# Minibinder variants against ribosomal protein uL14c

The target was large ribosomal subunit protein uL14c.

Target sequence: MIQPQSFLNVADNTGARKLMCIRVLNSSRKQTASLGDIILGVVKEAIPNMSVKKSEIVRAVIIRTSKSTRRAKHGGMSIRFDENAAVLINKEGLPRGTRIFGPVARELRDKHFLKILSLASEVV

Starting binder sequence: GYTIEYVMRPEIKSREEDERNLRRVAERMREIRERLRRRGRRFEYRVEPRPNDDPILILFVYPPQ

Backbone model:
């Protein structure tokens, strides 16, 4: 689960490389976020001279987590990845980049992130 | 690179329900493995028994080359 101070890799081509979660935006009572949830984060590492800068506050959607996520629809199957990863989004929920790297969790379909899914090479 | 892992825990409420759920999960896991094979993906599949709890069905999917 992702919570404030959790670190995530950025899996798009915006120039941001590392992100630290500062707030979970989907619920004021929950302090944790999972696949398909939106977070507010601060960019901790970024490629110089690109559209996203170090220390910028950004919205992101979680596409991969290292902690297992239970999938009730599939008889109790769970999925986990080898990293935490997110994709930067605008206020409308659309990706800020044009490319997405690595697999994207299927939970994003249930959360209606269809453009992100269309840019993904693999949806698992 | 990355690794995709599926960790399964069938829920058990009765012997009959447990058997049905395990069979359903095993079939779903077989379908996933078949799809991975068709795409040339490397994976490992194993079943880990647990004392006094449901077994764990584990599917490790290695990154593509």
């Amino acid at each position: 689960m992702i919570q404030p101070q959790s670190f995530l890799n950025v899996a798009d081509n915006t120039g941001a490389r590392k992100l630290m979660c500062i707030r979970v935006l989907n619920s004021s009572r929950k302090q944790t976020a999972s696949l398909g949830d939106i977070i507010l984060g601060v960019v901790k590492e970024a490629i110089p001279n690109m559209s996203v800068k170090k220390s910028e506050i950004v919205r992101a959607v979680i596409i991969r987590t290292s902690k297992s996520t239970r999938r009730a629809k599939h008889g109790g199957m769970s999925i986990r990845f080898d990293e935490n990863a997110a994709v930067l989004i605008n206020k409308e929920g659309l990706p800020r980049g044009t490319r997405i790297f690595g697999p994207v969790a299927r939970e994003l379909r249930d959360k209606h992130f269809l453009k992100i899914l269309s840019l993904a090479s693999e949806v698992v | 690179g990355y690794t995709i892992e599926y960790v399964m825990r069938p829920e058990i409420k009765s012997r009959e329900e447990d058997e049905r759920n395990l069979r359903r999960v095993a079939e779903r896991m077989r379908e996933i493995r078949e799809r991975l094979r068709r795409r040339g993906r490397r994976f490992e599949y194993r079943v880990e028994p647990r004392p006094n709890d449901d077994p764990i069905l584990i599917l490790f999917v290695y990154p593509p080359q």

All structures and outcomes described here were predicted by computation, and none was measured in an experiment.

## Round 1: Y2L + M8L

Leucine replaced both Y2, in the binder's first strand, and M8, in the following loop. The starting design, which served as the first baseline, could not be placed reliably on the target, so neither residue had assignable contacts. The variant was a poorer predicted binder and was dropped. Its placement was also uncertain, leaving no structural explanation.

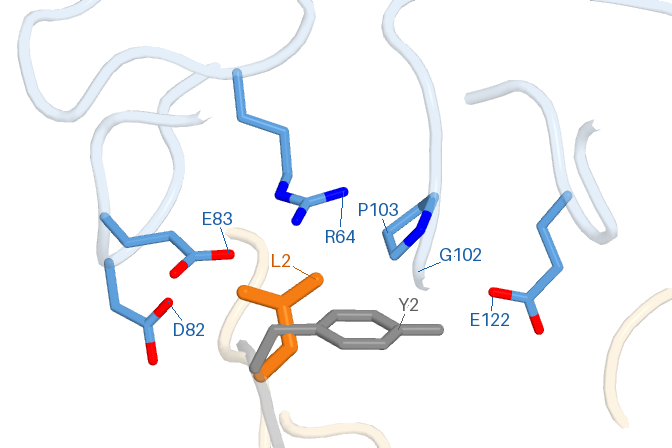
Y2L with the old side chain in gray, the new one in orange, and target residues including D82, P103 and E122 in blue. Each close-up shows one of several predicted models, with close polar atoms joined by dashes; the text follows the consensus of the predictions, so the two can differ.

## Round 2: I4E + Y6H

Two first-strand residues with no established target partners, I4 and Y6, received more polar side chains. The predicted effect was negative, and the starting design remained the baseline. The strand may have lost useful hydrophobic surface, but this variant also lacked a dependable pose against which to check that idea.

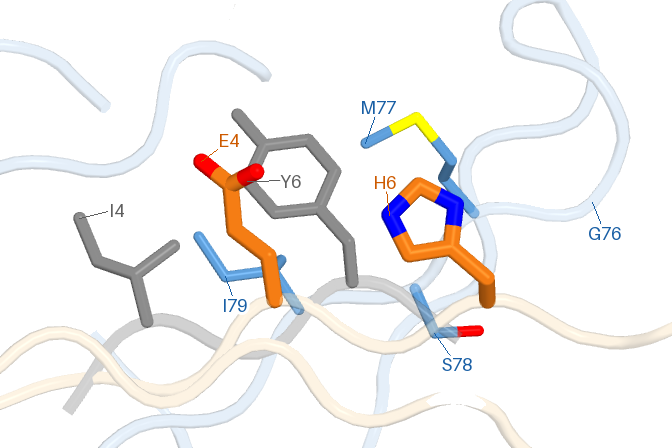
I4E + Y6H beside target G76, M77, S78 and I79, with the old binder laid onto the new pose.

## Round 3: R9D + F60R

R9D reversed a charge in the loop after the binder's first strand, and F60R put a positive charge on its third strand. Neither old residue had contacts that could be trusted. The result was a better predicted binder and became the baseline.

The binder now had a defined position, with R60 forming a salt bridge to target D82 and D9 grazing target R70. Both new charges complemented their target neighbors, which plausibly helped, although this round could not separate their contributions.

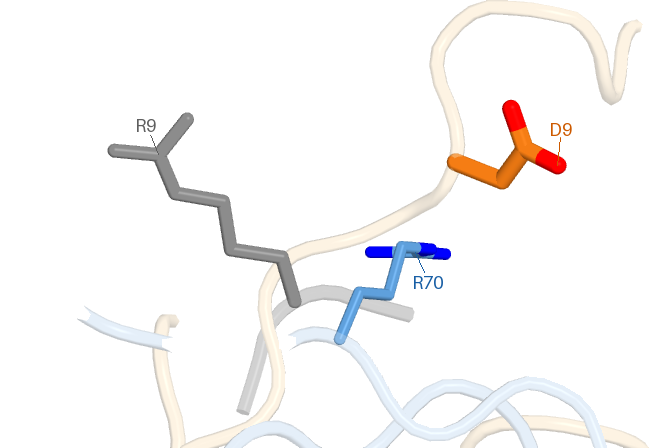
R9D near target R70, with the old binder superimposed on the new pose.

## Round 4: R60D

Binder R60, the salt-bridge partner of target D82, was changed to aspartate. This replacement was predicted to be harmful, so arginine stayed. D60 made no consistent contact with the target. A short acidic side chain cannot form a salt bridge with D82 and may repel it, which supported a role for the positive charge at position 60.

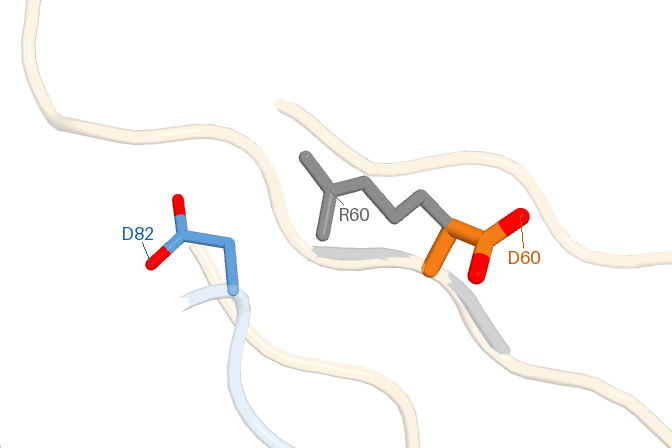
R60D and target D82.

## Round 5: Y2N + I4H

In the baseline's first strand, Y2 lay against target I79, F81 and V124 and hydrogen-bonded to target E122, while I4 rested on target M77 and I79. With asparagine and histidine in their places, the variant was expected to be a weaker binder and was set aside.

It could no longer be positioned with confidence. The two polar residues probably covered this hydrophobic patch poorly, though either could have caused most of the loss.

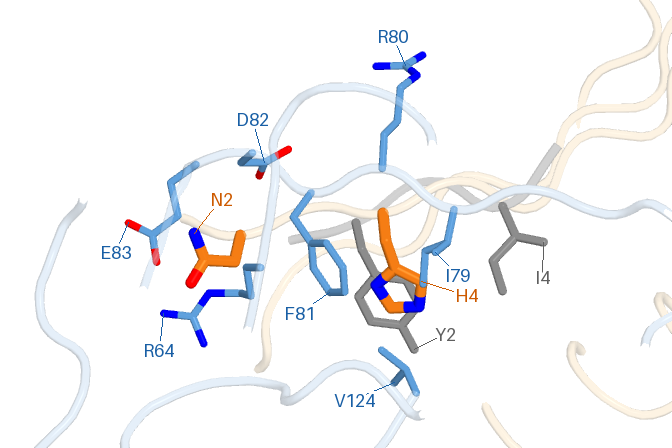
Y2N + I4H laid onto the earlier design's pose, near target residues including I79, F81 and V124.

## Round 6: V25A

V25, in the binder's helix, leaned on target M77. Shortening it to alanine had a positive predicted effect, and the replacement was carried forward. A25 only brushed M77, so added contact at this position did not explain the gain. Perhaps the smaller residue let its neighbors settle more comfortably, or the helix benefited because alanine suits helices better than beta-branched valine does.

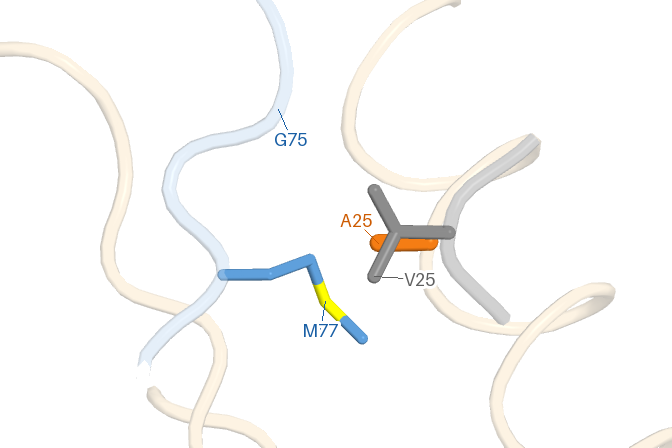
V25A beside target G75 and M77.

## Round 7: G1N + R60W

The binder's N-terminal G1 became asparagine, and R60 became tryptophan. G1 had hydrogen-bonded through its backbone to target D82, which R60 touched only lightly in this baseline. The variant was a far poorer predicted binder and was not kept.

No reliable pose remained. Both replacements affected partners of target D82: one added a side chain where there had been none, and the other traded a complementary charge for a bulky ring. Either could have disrupted that end of the interface.

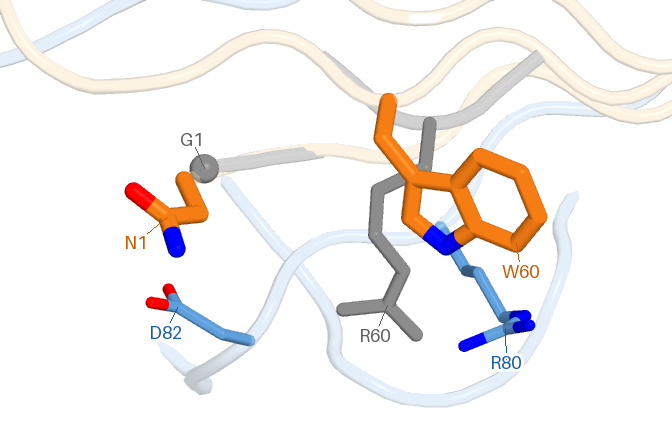
G1N + R60W with target R80 and D82.

## Round 8: G1S + Y2F

Serine replaced G1, the backbone partner of target D82. Phenylalanine replaced Y2, which had covered target I79, F81 and V124 and hydrogen-bonded to E122. The predicted effect was strongly negative, and the baseline stood.

F2 kept the hydrophobic contacts but, lacking a hydroxyl, lost the bond to target E122. S1 merely skimmed target F81 and D82, without glycine's hydrogen bonds. New contacts from binder E5 to target S68, S78 and R80 did not compensate. The missing hydrogen bonds were a likely cause, but the loss could not be assigned to one replacement.

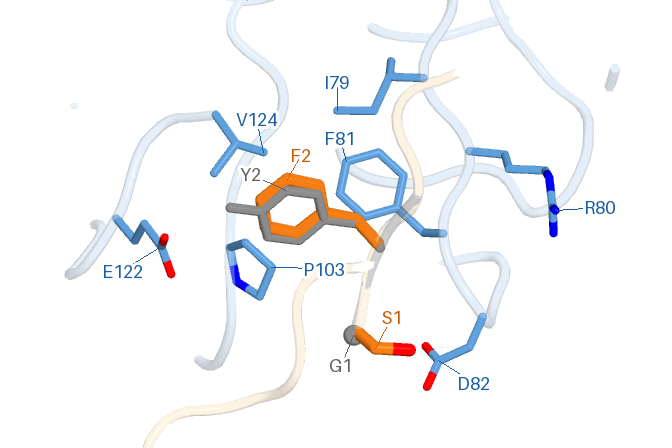
G1S + Y2F among target residues including I79, F81, D82, E122 and V124.

## Round 9: V7R

V7, just past the binder's first strand, shared a backbone hydrogen bond with target G76. Arginine here was predicted to be harmful, and the baseline kept valine. R7 made the same backbone bond, so the contacts did not account for the difference.

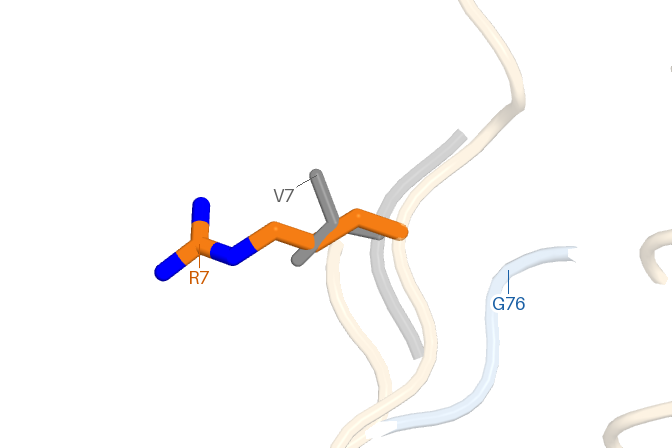
V7R next to target G76.

## Round 10: G1D + A25D

Aspartate replaced both G1, hydrogen-bonded to target D82, and the helix residue A25, at the edge of target M77. This design was expected to be a much weaker binder and was discarded.

It had no trustworthy placement on the target. In the baseline's arrangement, D1 would have faced the like charge of target D82, and D25 would have put a charge beside hydrophobic M77. Both were plausible penalties. All three variants that replaced G1 fared far worse, although each carried a second replacement.

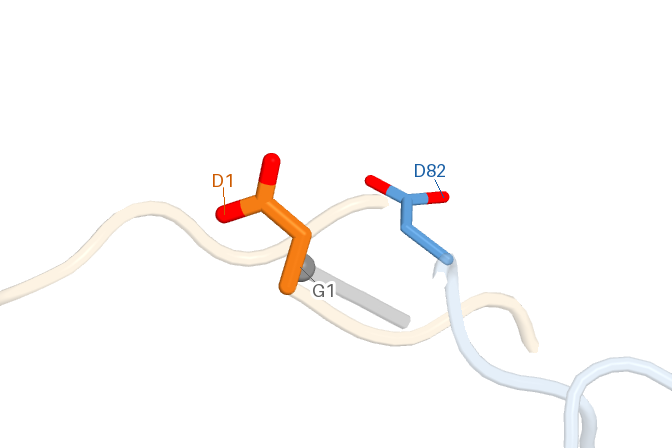
G1D with target D82.

## Round 11: R24K

The helix residue R24, which had no persistent target contact, became lysine. The replacement was predicted to be harmless but offered no advantage, and the baseline was unchanged. K24 did not engage the target either, as might be expected of a swap that preserved the charge at a noncontacting position.

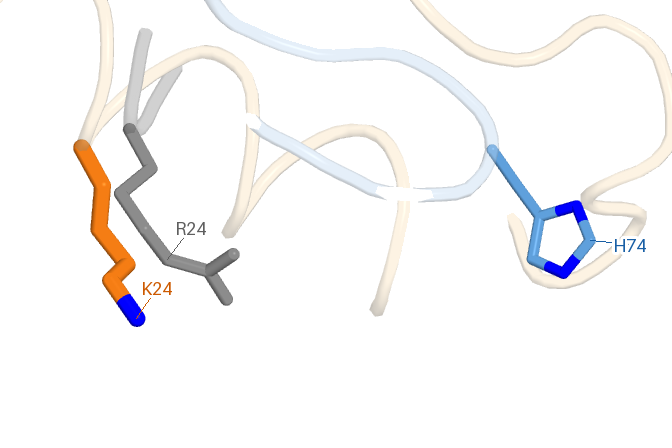
R24K shown with target H74.

## Round 12: D9P + D53G

Two binder loops were altered together. D9 had marginal contact with target K73 in this baseline, and D53 had no regular target partner. With proline and glycine at these positions, the design was a better predicted binder, and both replacements entered the baseline.

P9 grazed target H74, and G53 remained out of steady contact, so direct interactions explained little. Proline restricts the backbone, whereas glycine permits unusual turns, and either might have favored a suitable loop shape.

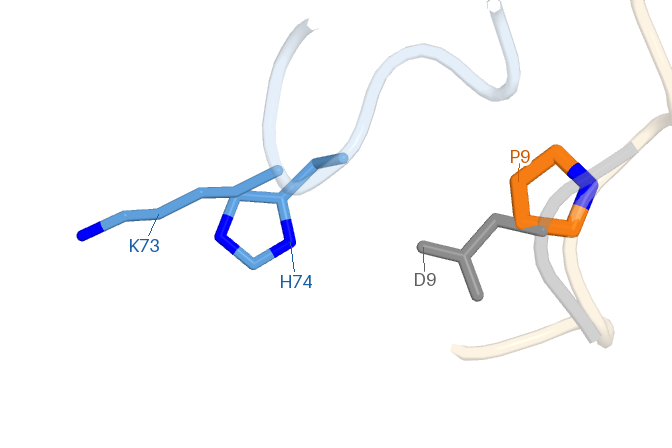
D9P near target K73 and H74.

## Round 13: V7R + D18R

Arginine replaced V7, whose backbone bonded to target G76, and D18, a helix residue without a stable target contact. The predicted effect was strongly positive, and the pair was carried forward.

R7 retained the bond to G76, R18 made no lasting target contact, and binder Y6 lost its contact with target G75. None of this explained so large a gain. Because V7R alone had been unfavorable in round 9, the benefit could have come from D18R, from the combination, or from R7 behaving differently after the loop changes of round 12.

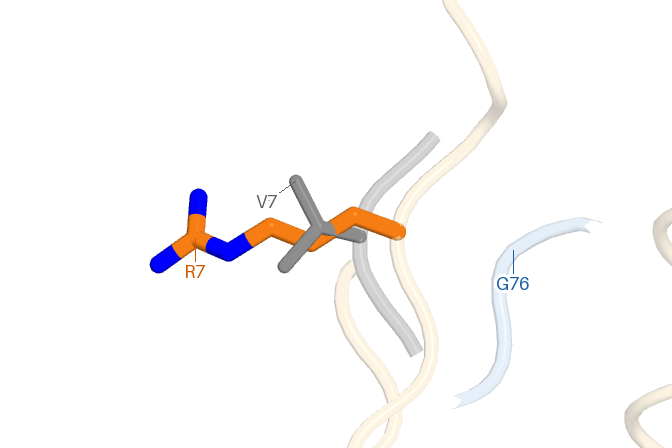
V7R alongside target G76.

## Round 14: T3S + I4R

In the first strand, T3 paired its backbone with target R80 and also lay against that residue, while I4 contacted target I79. Changing them to serine and arginine gave a poorer predicted binder, which was not retained.

S3 preserved both kinds of contact, but R4 lost the packing against I79 and sat near the like charge of target R71. This made I4R the likelier culprit, though it was not tested alone. Elsewhere, binder P9 gained contact with target G75 and binder R28 was no longer close to target R106, without rescuing the design.

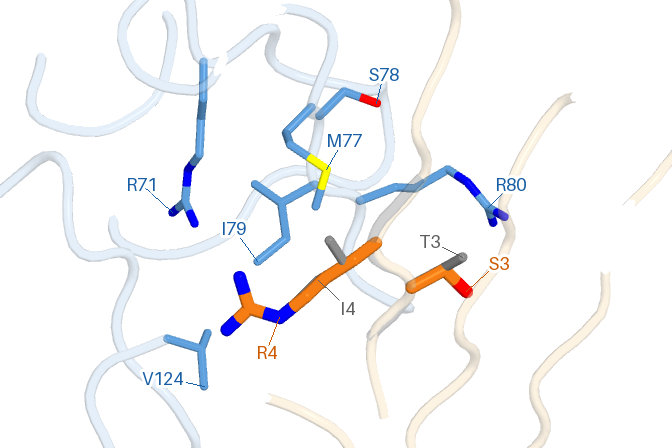
T3S + I4R with target residues including R71, I79 and R80.

## Round 15: E5Y + R28I

Tyrosine replaced the strand residue E5, which had a backbone bond to target S78 and a salt bridge to target R80. Isoleucine replaced the helix residue R28, which touched target H74 near the positive charge of target R106. The predicted effect was roughly neutral, and neither replacement was adopted.

Y5 kept the backbone bond, rested against target S68 and S78, and hydrogen-bonded to S68. I28 still touched H74, without the charge conflict. These gains may have offset the lost salt bridge, or both positions may simply have been tolerant.

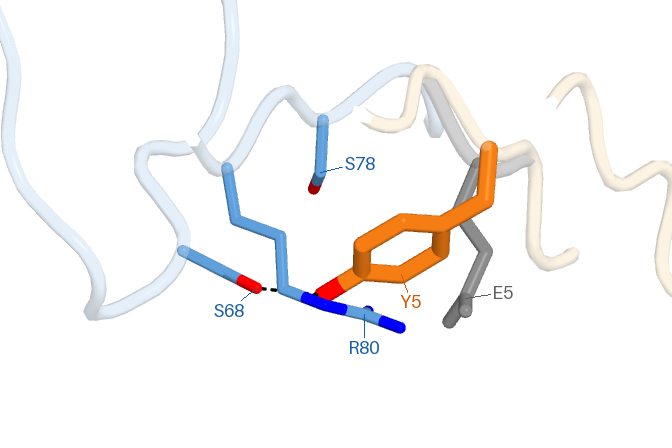
E5Y beside target S68, S78 and R80.

## Round 16: T3I + Y6Q

T3, the strand partner of target R80, became isoleucine, and Y6, which covered target G76 and M77, became glutamine. The pair was predicted to be harmful, leaving the baseline in place.

I3 maintained threonine's contacts. Q6 still touched G76 and M77 and added hydrogen bonds to the target backbone at G75 and M77. The surroundings shifted, however: binder I4 and R28 gained contact with target M77 while binder M29 lost it, E5 lost its salt bridge to target R80, and R28 left the vicinity of target R106. The new hydrogen bonds may have been worth less than the broad aromatic surface they replaced.

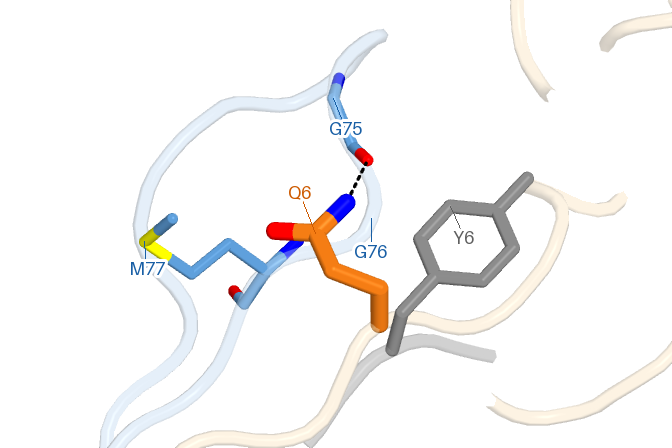
Y6Q with target G75, G76 and M77.

## Round 17: Y6Q + R41F

Glutamine again replaced Y6 over target G76 and M77, this time with phenylalanine replacing R41, a binder loop residue salt-bridged to target E122. The variant was expected to be a weaker binder and was dropped.

Q6 contacted the same two residues and bonded to the backbone of target G75. F41 lay against E122 but could not pair with its charge. Binder P9 also reached target G75, and binder R28 was no longer near target R106. A second decline with Y6Q suggested a preference for tyrosine, although the missing salt bridge could also have been responsible.

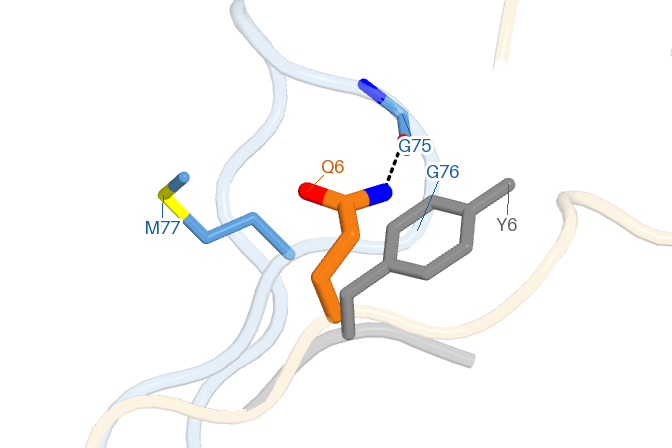
Y6Q against target G75, G76 and M77.

## Round 18: E11W + M29L

The loop residue E11, in faint contact with target R70, became tryptophan, and the helix residue M29, resting on target M77, became leucine. Together they were predicted to be harmless but no improvement, so the baseline was retained.

W11 found no steady partner, L29 kept the contact with M77, and binder P9 and R28 gained contacts with target G75 and M77, respectively. Leucine apparently filled methionine's hydrophobic role, while position 11 seemed peripheral.

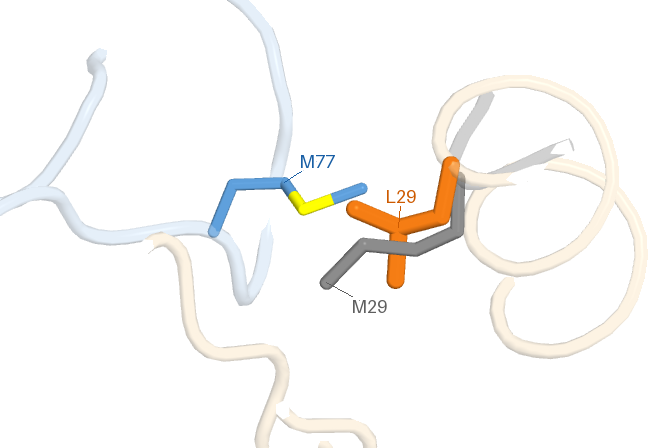
M29L next to target M77.

## The final design and what the target favors

The best design was that of round 13, a far better predicted binder than the start, with a confidently modelled interface. It carried V7R + R9P + D18R + V25A + D53G + F60R.

Final binder sequence: GYTIEYRMPPEIKSREERERNLRRAAERMREIRERLRRRGRRFEYRVEPRPNGDPILILRVYPPQ

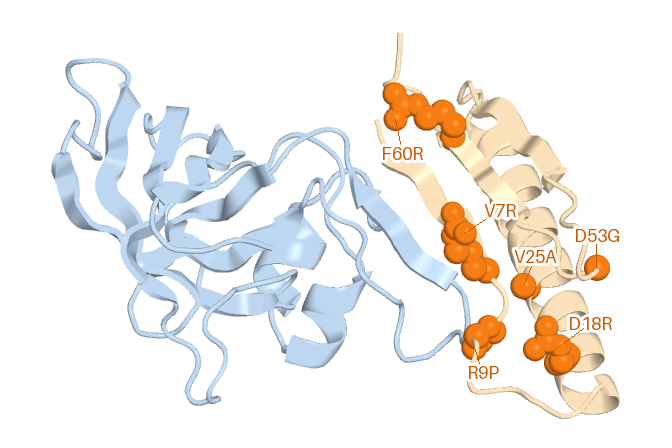
The whole final complex, with the target in pale blue, the binder in pale orange, and side chains that differ from the start as orange spheres.

The predictions favored a binder strand paired along the target's strand at residues 77 to 81. Backbone hydrogen bonds joined binder G1, T3, E5 and R7 to target D82, R80, S78 and G76, respectively. The intervening side chains supplied hydrophobic cover: Y2 on target I79, F81 and V124, with a hydrogen bond to E122; I4 on target I79; and Y6 on target G76 and M77. The preferred pattern was glycine at position 1, tyrosines at 2 and 6, and an aliphatic residue at 4, although the evidence for each came from paired replacements.

Around that strand, the models favored a small residue at binder position 25 and accepted methionine or leucine at 29, against target M77. Binder P9 rested on target G76 and binder R28 on target H74, while R41 and R60 supplied positive partners for target E122 and D82. The salt bridge from binder E5 to target R80 appeared exchangeable, at least alongside R28I. The binder pairs P9 with G53 and R7 with R18 were predicted to be helpful for unclear reasons and would best be kept together.

The predictions argued against adding a side chain at binder position 1, replacing the hydrophobic surfaces at 2, 4 or 6 with polar or charged groups, and placing an acid opposite target D82.